User: What surface does this minibinder cover on its target, a bacterial DUF4325 domain-containing protein?

Target: MKIINIRENFSRYPAGRYRADGPYNGEKFREELLVPALSEAIDKGEKVKVELDGVRGYNSSFLEEAFGGLVRSGKFASTRDLSERFEFVSTDKSLIEEIRGYMEEATPAVAQ

Starting binder: QKLTEEEKEEKIWEIMQEFEKNLKKARKRLIKAGAKNIKEQYKKIEKRYYKKALKKVKAVLANN

This is the structural model for those sequences.
């Protein structure tokens, strides 16, 4: 099972949506960590575990770009229930609900 | 004094948090004022506030 610990594998200060917003933005996290991990996990019939705690805090724009942007990209359009391919680990259950909400609300750029 | 990479990350995190806080306040004021075309107004103020935030981010990245 692929494990991504945001504090250890990315940044203690994840912030912003796009690469222009700073070094540890949602676009970078999506493209460099989430996409490769999810591609490998799907091929193996596994989930991706994402450990969320230990960072200073999350911007809404970071989370929405990372996870909502994943759906919008269309890269995993053939994968049913993409949100369920993730196991989120946090003491903050509302944070997990927020992330899953972004994925549910997002629409792929290609018409459904 | 030269900022470490972690100090730059923290400052940028603070800038982006301030951006979201200020945008949220501005959107609340639009609702309270009874603004029409709320979706368009939200995008317009987001662009304005984001431009200001990017100036600050660029200053942090350039100021070594």
């Amino acid at each position: 099972m692929k494990i991504i610990n945001i504090r250890e594998n990315f940044s203690r200060y994840p912030a912003g949506r796009y690469r222009a917003d700073g070094p540890y933005n949602g676009e970078k996290f999506r493209e460099e960590l989430l996409v490769p991990a999810l591609s490998e996990a799907i091929d193996k019939g596994e989930k991706v575990k994402v450990e969320l705690d230990g960072v200073r805090g999350y911007n809404s724009s970071f989370l929405e770009e990372a996870f909502g942007g994943l759906v919008r990209s269309g890269k995993f359009a053939s994968t049913r229930d993409l949100s369920e391919r993730f196991e989120f680990v946090s003491t903050d259950k509302s944070l997990i609900e927020e992330i899953r909400g972004y994925m549910e609300e997002a629409t792929p750029a290609v018409a459904q | 004094q030269k900022l470490t990479e972690e100090e730059k990350e923290e400052k940028i995190w603070e800038i982006m948090q301030e951006f979201e806080k200020n945008l949220k306040k501005a959107r609340k004021r639009l609702i309270k004022a009874g603004a029409k075309n709320i979706k368009e107004q939200y995008k317009k103020i987001e662009k304005r506030y984001y431009k200001k935030a990017l100036k600050k981010v660029k200053a942090v990245l350039a100021n070594n």

Reply: Mostly loops. The binder's first helix runs from target Arg12 and Tyr13, past Arg56, to Ser60 and Ser61, laying its own Trp13 between the loops. From the second helix, Tyr50 reaches target Asp21. These structures, and every verdict on binding, are computed rather than measured.

User: How does a trial of p.Glu14Gln, p.Met16Phe, p.Gln17Met and p.Glu20Ile in the binder's first helix fare?

Reply: It ranks about level with the start, which remains the current lead. Phe16 covers the same patch as methionine, while the salt bridge to target Arg56 and hydrogen bonds to target Asn59, Ser60 and Ser61 disappear. The contacts don't explain why those losses are tolerated.

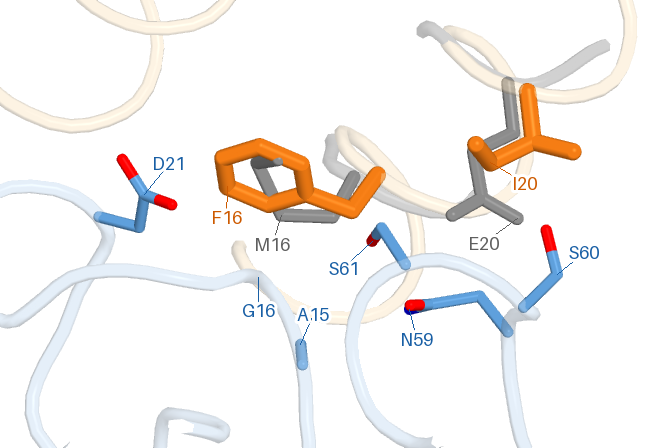
Edits p.Met16Phe and p.Glu20Ile, with old side chains gray, new ones orange, and target residues, including Asp21 and Ser60, blue. Here and below, any dashes link polar atoms that lie close in one sampled model; the description keeps to bonds found in a majority of the models.

User: What about p.Glu14Asp with p.Met16His?

Reply: The pair ranks better and becomes the current lead. Asp14 keeps the salt bridge to target Arg56. His16 lies against target Ala15, Gly16 and Asp21 as methionine does, adding a hydrogen bond to that aspartate's backbone. This may be the gain, though neither edit is isolated.

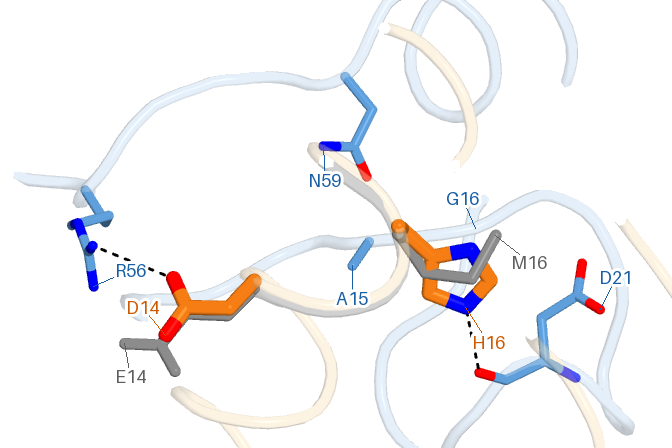
Edits p.Met16His and p.Glu14Asp beside target Asp21 and Arg56.

User: And p.Glu6Gly with p.Gln17Tyr?

Reply: The rank is essentially unchanged, so neither is kept. Gly6 gives up the salt bridge to target Arg12, and Tyr17 the hydrogen bond to target Asn59, suggesting both links are dispensable.

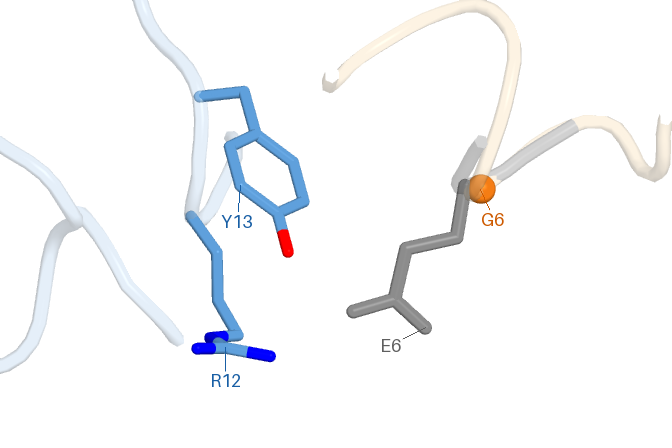
Edit p.Glu6Gly near target Arg12 and Tyr13.

User: What do p.Glu6Ile, p.Asp14Tyr, p.His16Asn and p.Leu54Lys do?

Reply: Together they rank worse. Tyr14 hydrogen-bonds to target Arg56, but the salt bridges from binder positions 14 and 10 both go. Asn16 keeps the backbone bond to target Asp21, yet neither it nor Lys54 rests against that residue. Lost charge pairing and looser packing may both contribute.

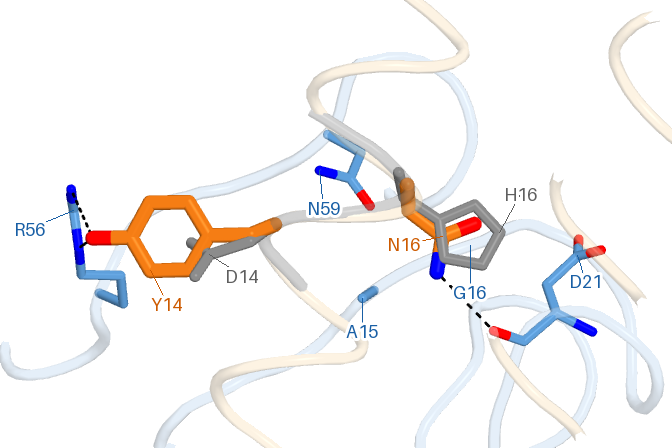
Edits p.His16Asn and p.Asp14Tyr with target Asp21 and Arg56.

User: How about p.Glu6Ala, p.Asp14Asn, p.Gln17Glu and p.Leu61Val?

Reply: They roughly tie with the current lead, which stays. Glu17 preserves the hydrogen bond to target Asn59. The salt bridges to target Arg12 and Arg56 vanish, so lost charge pairing alone probably doesn't explain the previous trial.

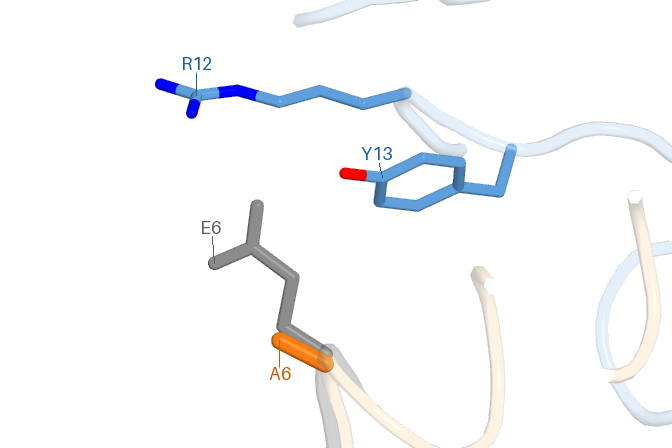
Edit p.Glu6Ala beside target Arg12 and Tyr13.

User: What happens with p.Glu6Lys, p.Glu10Leu, p.Glu20Thr and p.Leu54Pro?

Reply: The calculation strongly disfavors them and cannot place the binder reliably. Three acids that engage target Arg12, Arg56 and the serine pair are removed, and proline may disrupt the second helix.

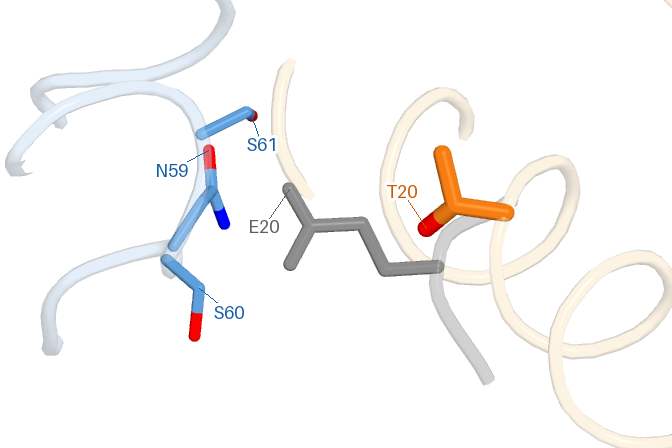
Edit p.Glu20Thr, overlaid on the earlier design's pose, near target Asn59, Ser60 and Ser61.

User: And p.Glu9Leu, p.Glu20Asp, p.Lys28Glu and p.Leu61Arg?

Reply: This trial ranks higher, and all four edits enter the current lead. Leu9 trades a hydrogen bond to target Ser11 for contact with target Pro23, alongside Tyr13 and Tyr24, a patch of rings suited to a nonpolar side chain. The shorter Asp20 now bonds to the backbones and hydroxyls of both target Ser60 and Ser61. Arg61 meets target Gly22, while Glu28 has no lasting partner. Leu9 and Asp20 are plausible contributors, but the credit can't be divided.

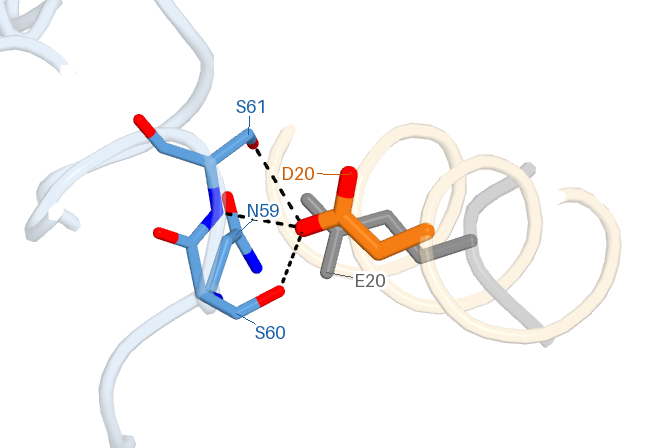
Edit p.Glu20Asp with target Asn59, Ser60 and Ser61.

User: What of p.Trp13Gly with p.Asp20Pro?

Reply: It ranks far lower, with no dependable bound arrangement. Glycine removes the ring spanning target Tyr13, Ala15 and Arg56 through Tyr58. Proline cannot reproduce aspartate's bonds to the target serines, and both replacements tend to weaken helices.

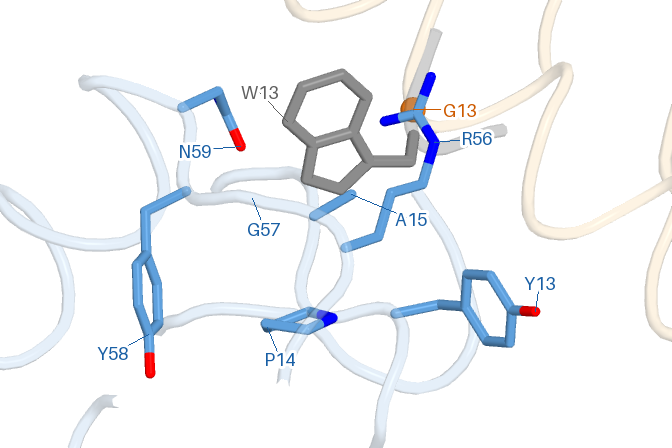
Edit p.Trp13Gly among target Tyr13, Ala15 and Gly57.

User: How do p.Glu10Asp, p.Trp13Thr, p.Tyr50Arg and p.Val57Lys compare?

Reply: They are predicted to destabilize the complex greatly. Asp10 still pairs with target Arg56, and Arg50 and Lys57 form salt bridges to target Asp21. But Thr13 only grazes the loops that tryptophan fills, and the new charges apparently cannot compensate.

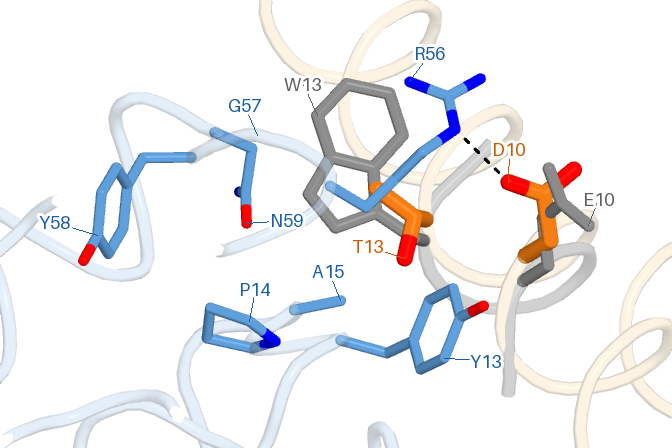
Edits p.Trp13Thr and p.Glu10Asp near target Tyr13 and Arg56.

User: What about p.Glu6Gln, p.Leu9Val, p.Glu10Asp and p.Gln17Arg?

Reply: That set ranks lower. Val9 falls short of target Pro23, and Asp10 keeps its salt bridge but leaves target Tyr13. Gln6 and Arg17 lose their links to target Arg12 and Asn59. Since those two losses are tolerated earlier, thinner packing seems the likelier cause.

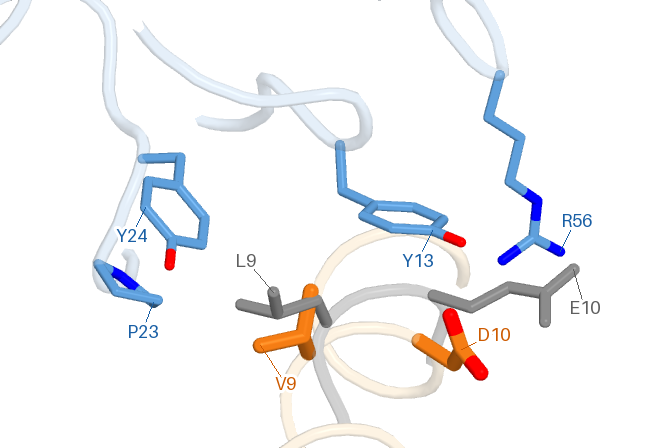
Edits p.Leu9Val and p.Glu10Asp beside target Tyr13, Pro23 and Arg56.

User: And p.Glu6Gln, p.Asp20Asn, p.Tyr50Trp and p.Val57Leu?

Reply: The design ranks far worse. Neutral Asn20 loses the bond to the backbone of target Ser60, and Trp50 touches target Asp21 without hydrogen-bonding to it. Binder positions 6 and 10 also lose their salt bridges, so several polar losses may add up.

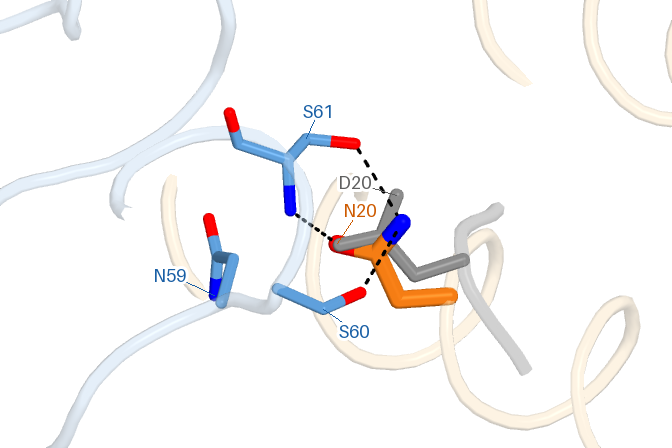
Edit p.Asp20Asn at target Asn59, Ser60 and Ser61.

User: What follows from p.Glu6Arg, p.Leu9Ile, p.Ile12Ala and p.Arg61Tyr?

Reply: A much lower rank. Ile9, like valine, misses target Pro23, although Tyr61 now reaches it. Ala12 loses isoleucine's light contacts, and Arg6 replaces the acid paired with target Arg12 with a potentially repulsive charge.

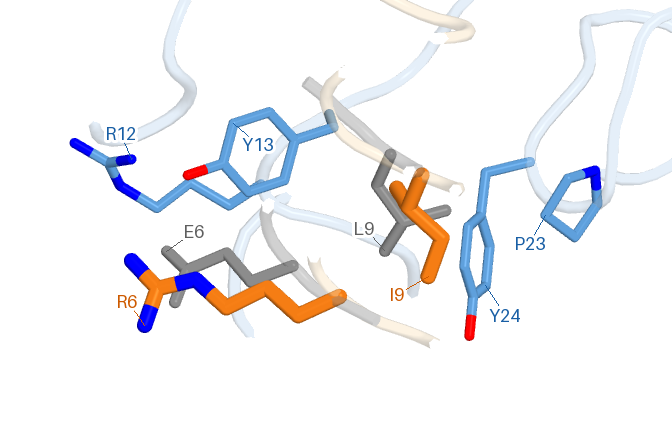
Edits p.Leu9Ile and p.Glu6Arg with target Arg12, Pro23 and Tyr24.

User: How does p.Asp14Val with p.Tyr50His do?

Reply: It is neither favored nor disfavored, and the current lead stands. His50 keeps both the packing and the hydrogen bond with target Asp21, suggesting another polar ring can serve. Val14 drops its link to target Arg56 at little apparent cost.

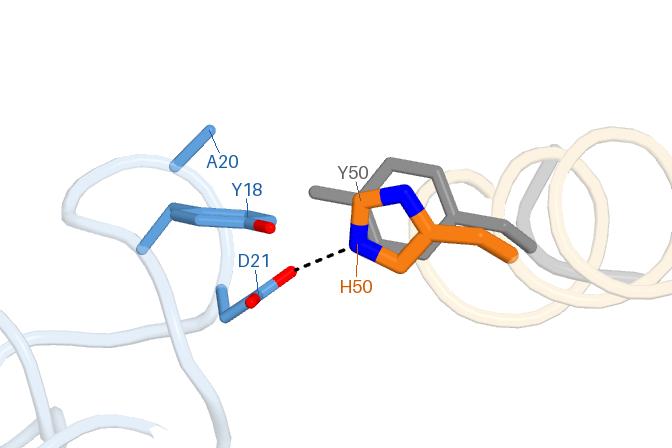
Edit p.Tyr50His near target Tyr18, Ala20 and Asp21.

User: What about p.Glu10Gln, p.Ile12Val, p.Asp14Leu and p.Val57Leu?

Reply: These are disfavored by the calculation. Both acids facing target Arg56 go, and binder Trp13 loses hydrogen bonds to target Pro14 and Asn59. Together that may outweigh Gln10's new bond to target Tyr13 and Leu57's closer fit against target Asp21.

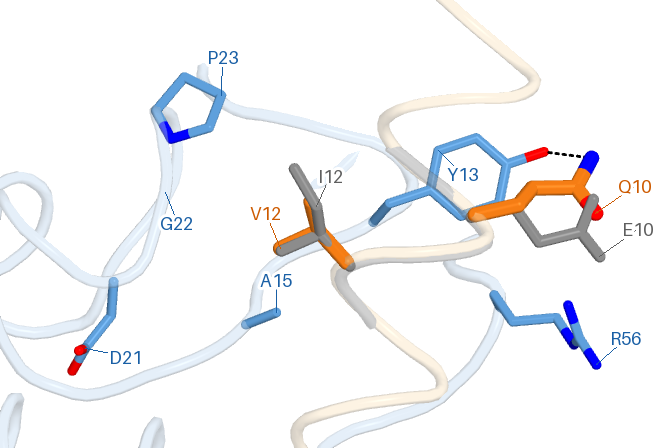
Edits p.Glu10Gln and p.Ile12Val beside target Tyr13, Gly22 and Arg56.

User: And p.Glu6Lys, p.Ile12Lys, p.Asp14Leu and p.Leu54Phe?

Reply: They rank far worse, and the binder's placement is too uncertain to read contacts from. Removing two acids and adding two lysines may suit a surface bearing target Arg12 and Arg56 poorly.

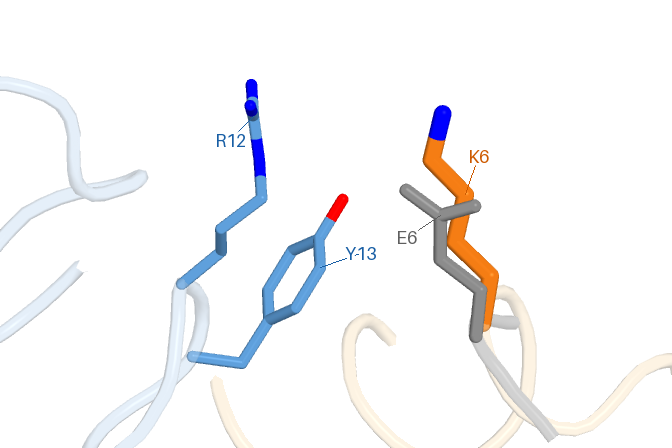
Edit p.Glu6Lys near target Arg12 and Tyr13.

User: How do p.Glu6Gln, p.Trp13Leu, p.Asp14Glu and p.Tyr50Arg fare?

Reply: They rank lower than the current lead. Leu13 retains much of tryptophan's packing, but misses target Tyr13 and has no ring NH to offer the target backbone, which may matter. Gln6 and Glu14 form no salt bridges, though Arg50 gains one with target Asp21.

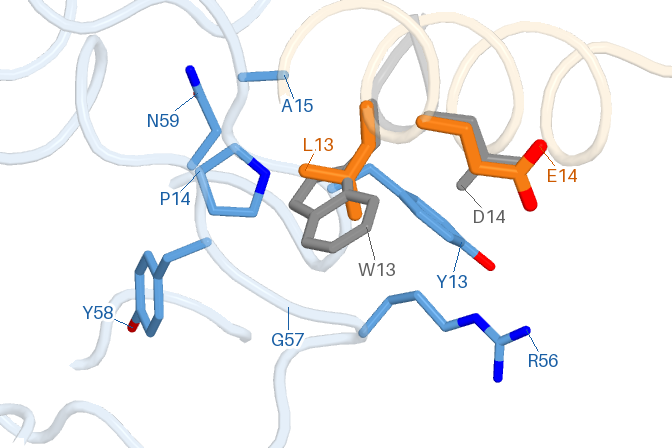
Edits p.Trp13Leu and p.Asp14Glu among target Pro14, Arg56 and Gly57.

User: What do p.Glu6Lys, p.Leu9Glu, p.Tyr50Leu and p.Leu54Phe give?

Reply: A large predicted destabilization. Glu9 regains target Ser11 but leaves Pro23, Leu50 abandons target Asp21, and Lys6 finds no partner. Phe54 still rests on target Ala20, so the other edits look more suspect.

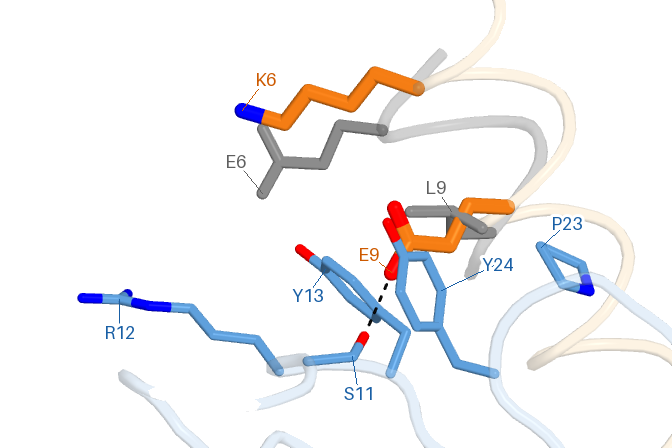
Edits p.Leu9Glu and p.Glu6Lys with target Ser11, Arg12 and Pro23.

User: And p.His16Gln with p.Tyr50Phe?

Reply: The pair ranks worse. Gln16 keeps histidine's packing but not its bond to the backbone of target Asp21. Phe50, lacking the hydroxyl, only brushes that aspartate. This suggests that hydrogen bonding there matters, without showing which bond counts more.

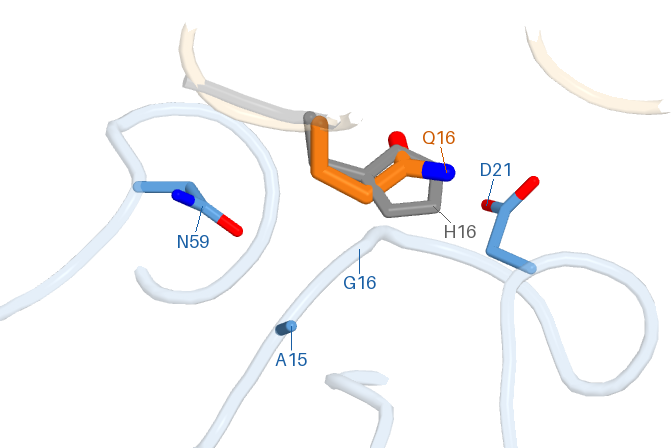
Edit p.His16Gln beside target Ala15, Gly16 and Asp21.

User: Which design is best overall?

Reply: The one carrying p.Glu9Leu, p.Glu14Asp, p.Met16His, p.Glu20Asp, p.Lys28Glu and p.Leu61Arg. It ranks far better than the start, with a confidently predicted interface.

Final binder: QKLTEEEKLEKIWDIHQEFDKNLKKARERLIKAGAKNIKEQYKKIEKRYYKKALKKVKAVRANN

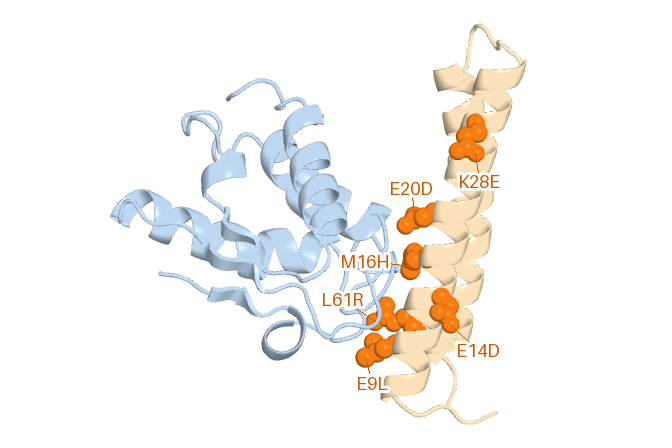
The final complex, with the target pale blue, the binder pale orange and side chains changed from the start as orange spheres.

User: What does this target want from a binder?

Reply: The predictions favor tryptophan at binder position 13, filling the space between the loops and bonding to their backbone, and leucine at 9, reaching target Tyr13, Pro23 and Tyr24. They favor polar rings around target Asp21: histidine at binder 16, and tyrosine or histidine at 50. Aspartate at binder 20 suits target Ser60 and Ser61. Acids at binder 6, 10 and 14 complement the target arginines, though 6 and 14 tolerate some neutral replacements, and 17 can vary too.

Because the edits come in groups, these preferences are inferences. The predictions argue against shrinking binder Trp13, putting valine or isoleucine at 9, or stripping the hydrogen bonds to target Asp21. They also disfavor designs with positive charge at binder 6 or proline in either helix.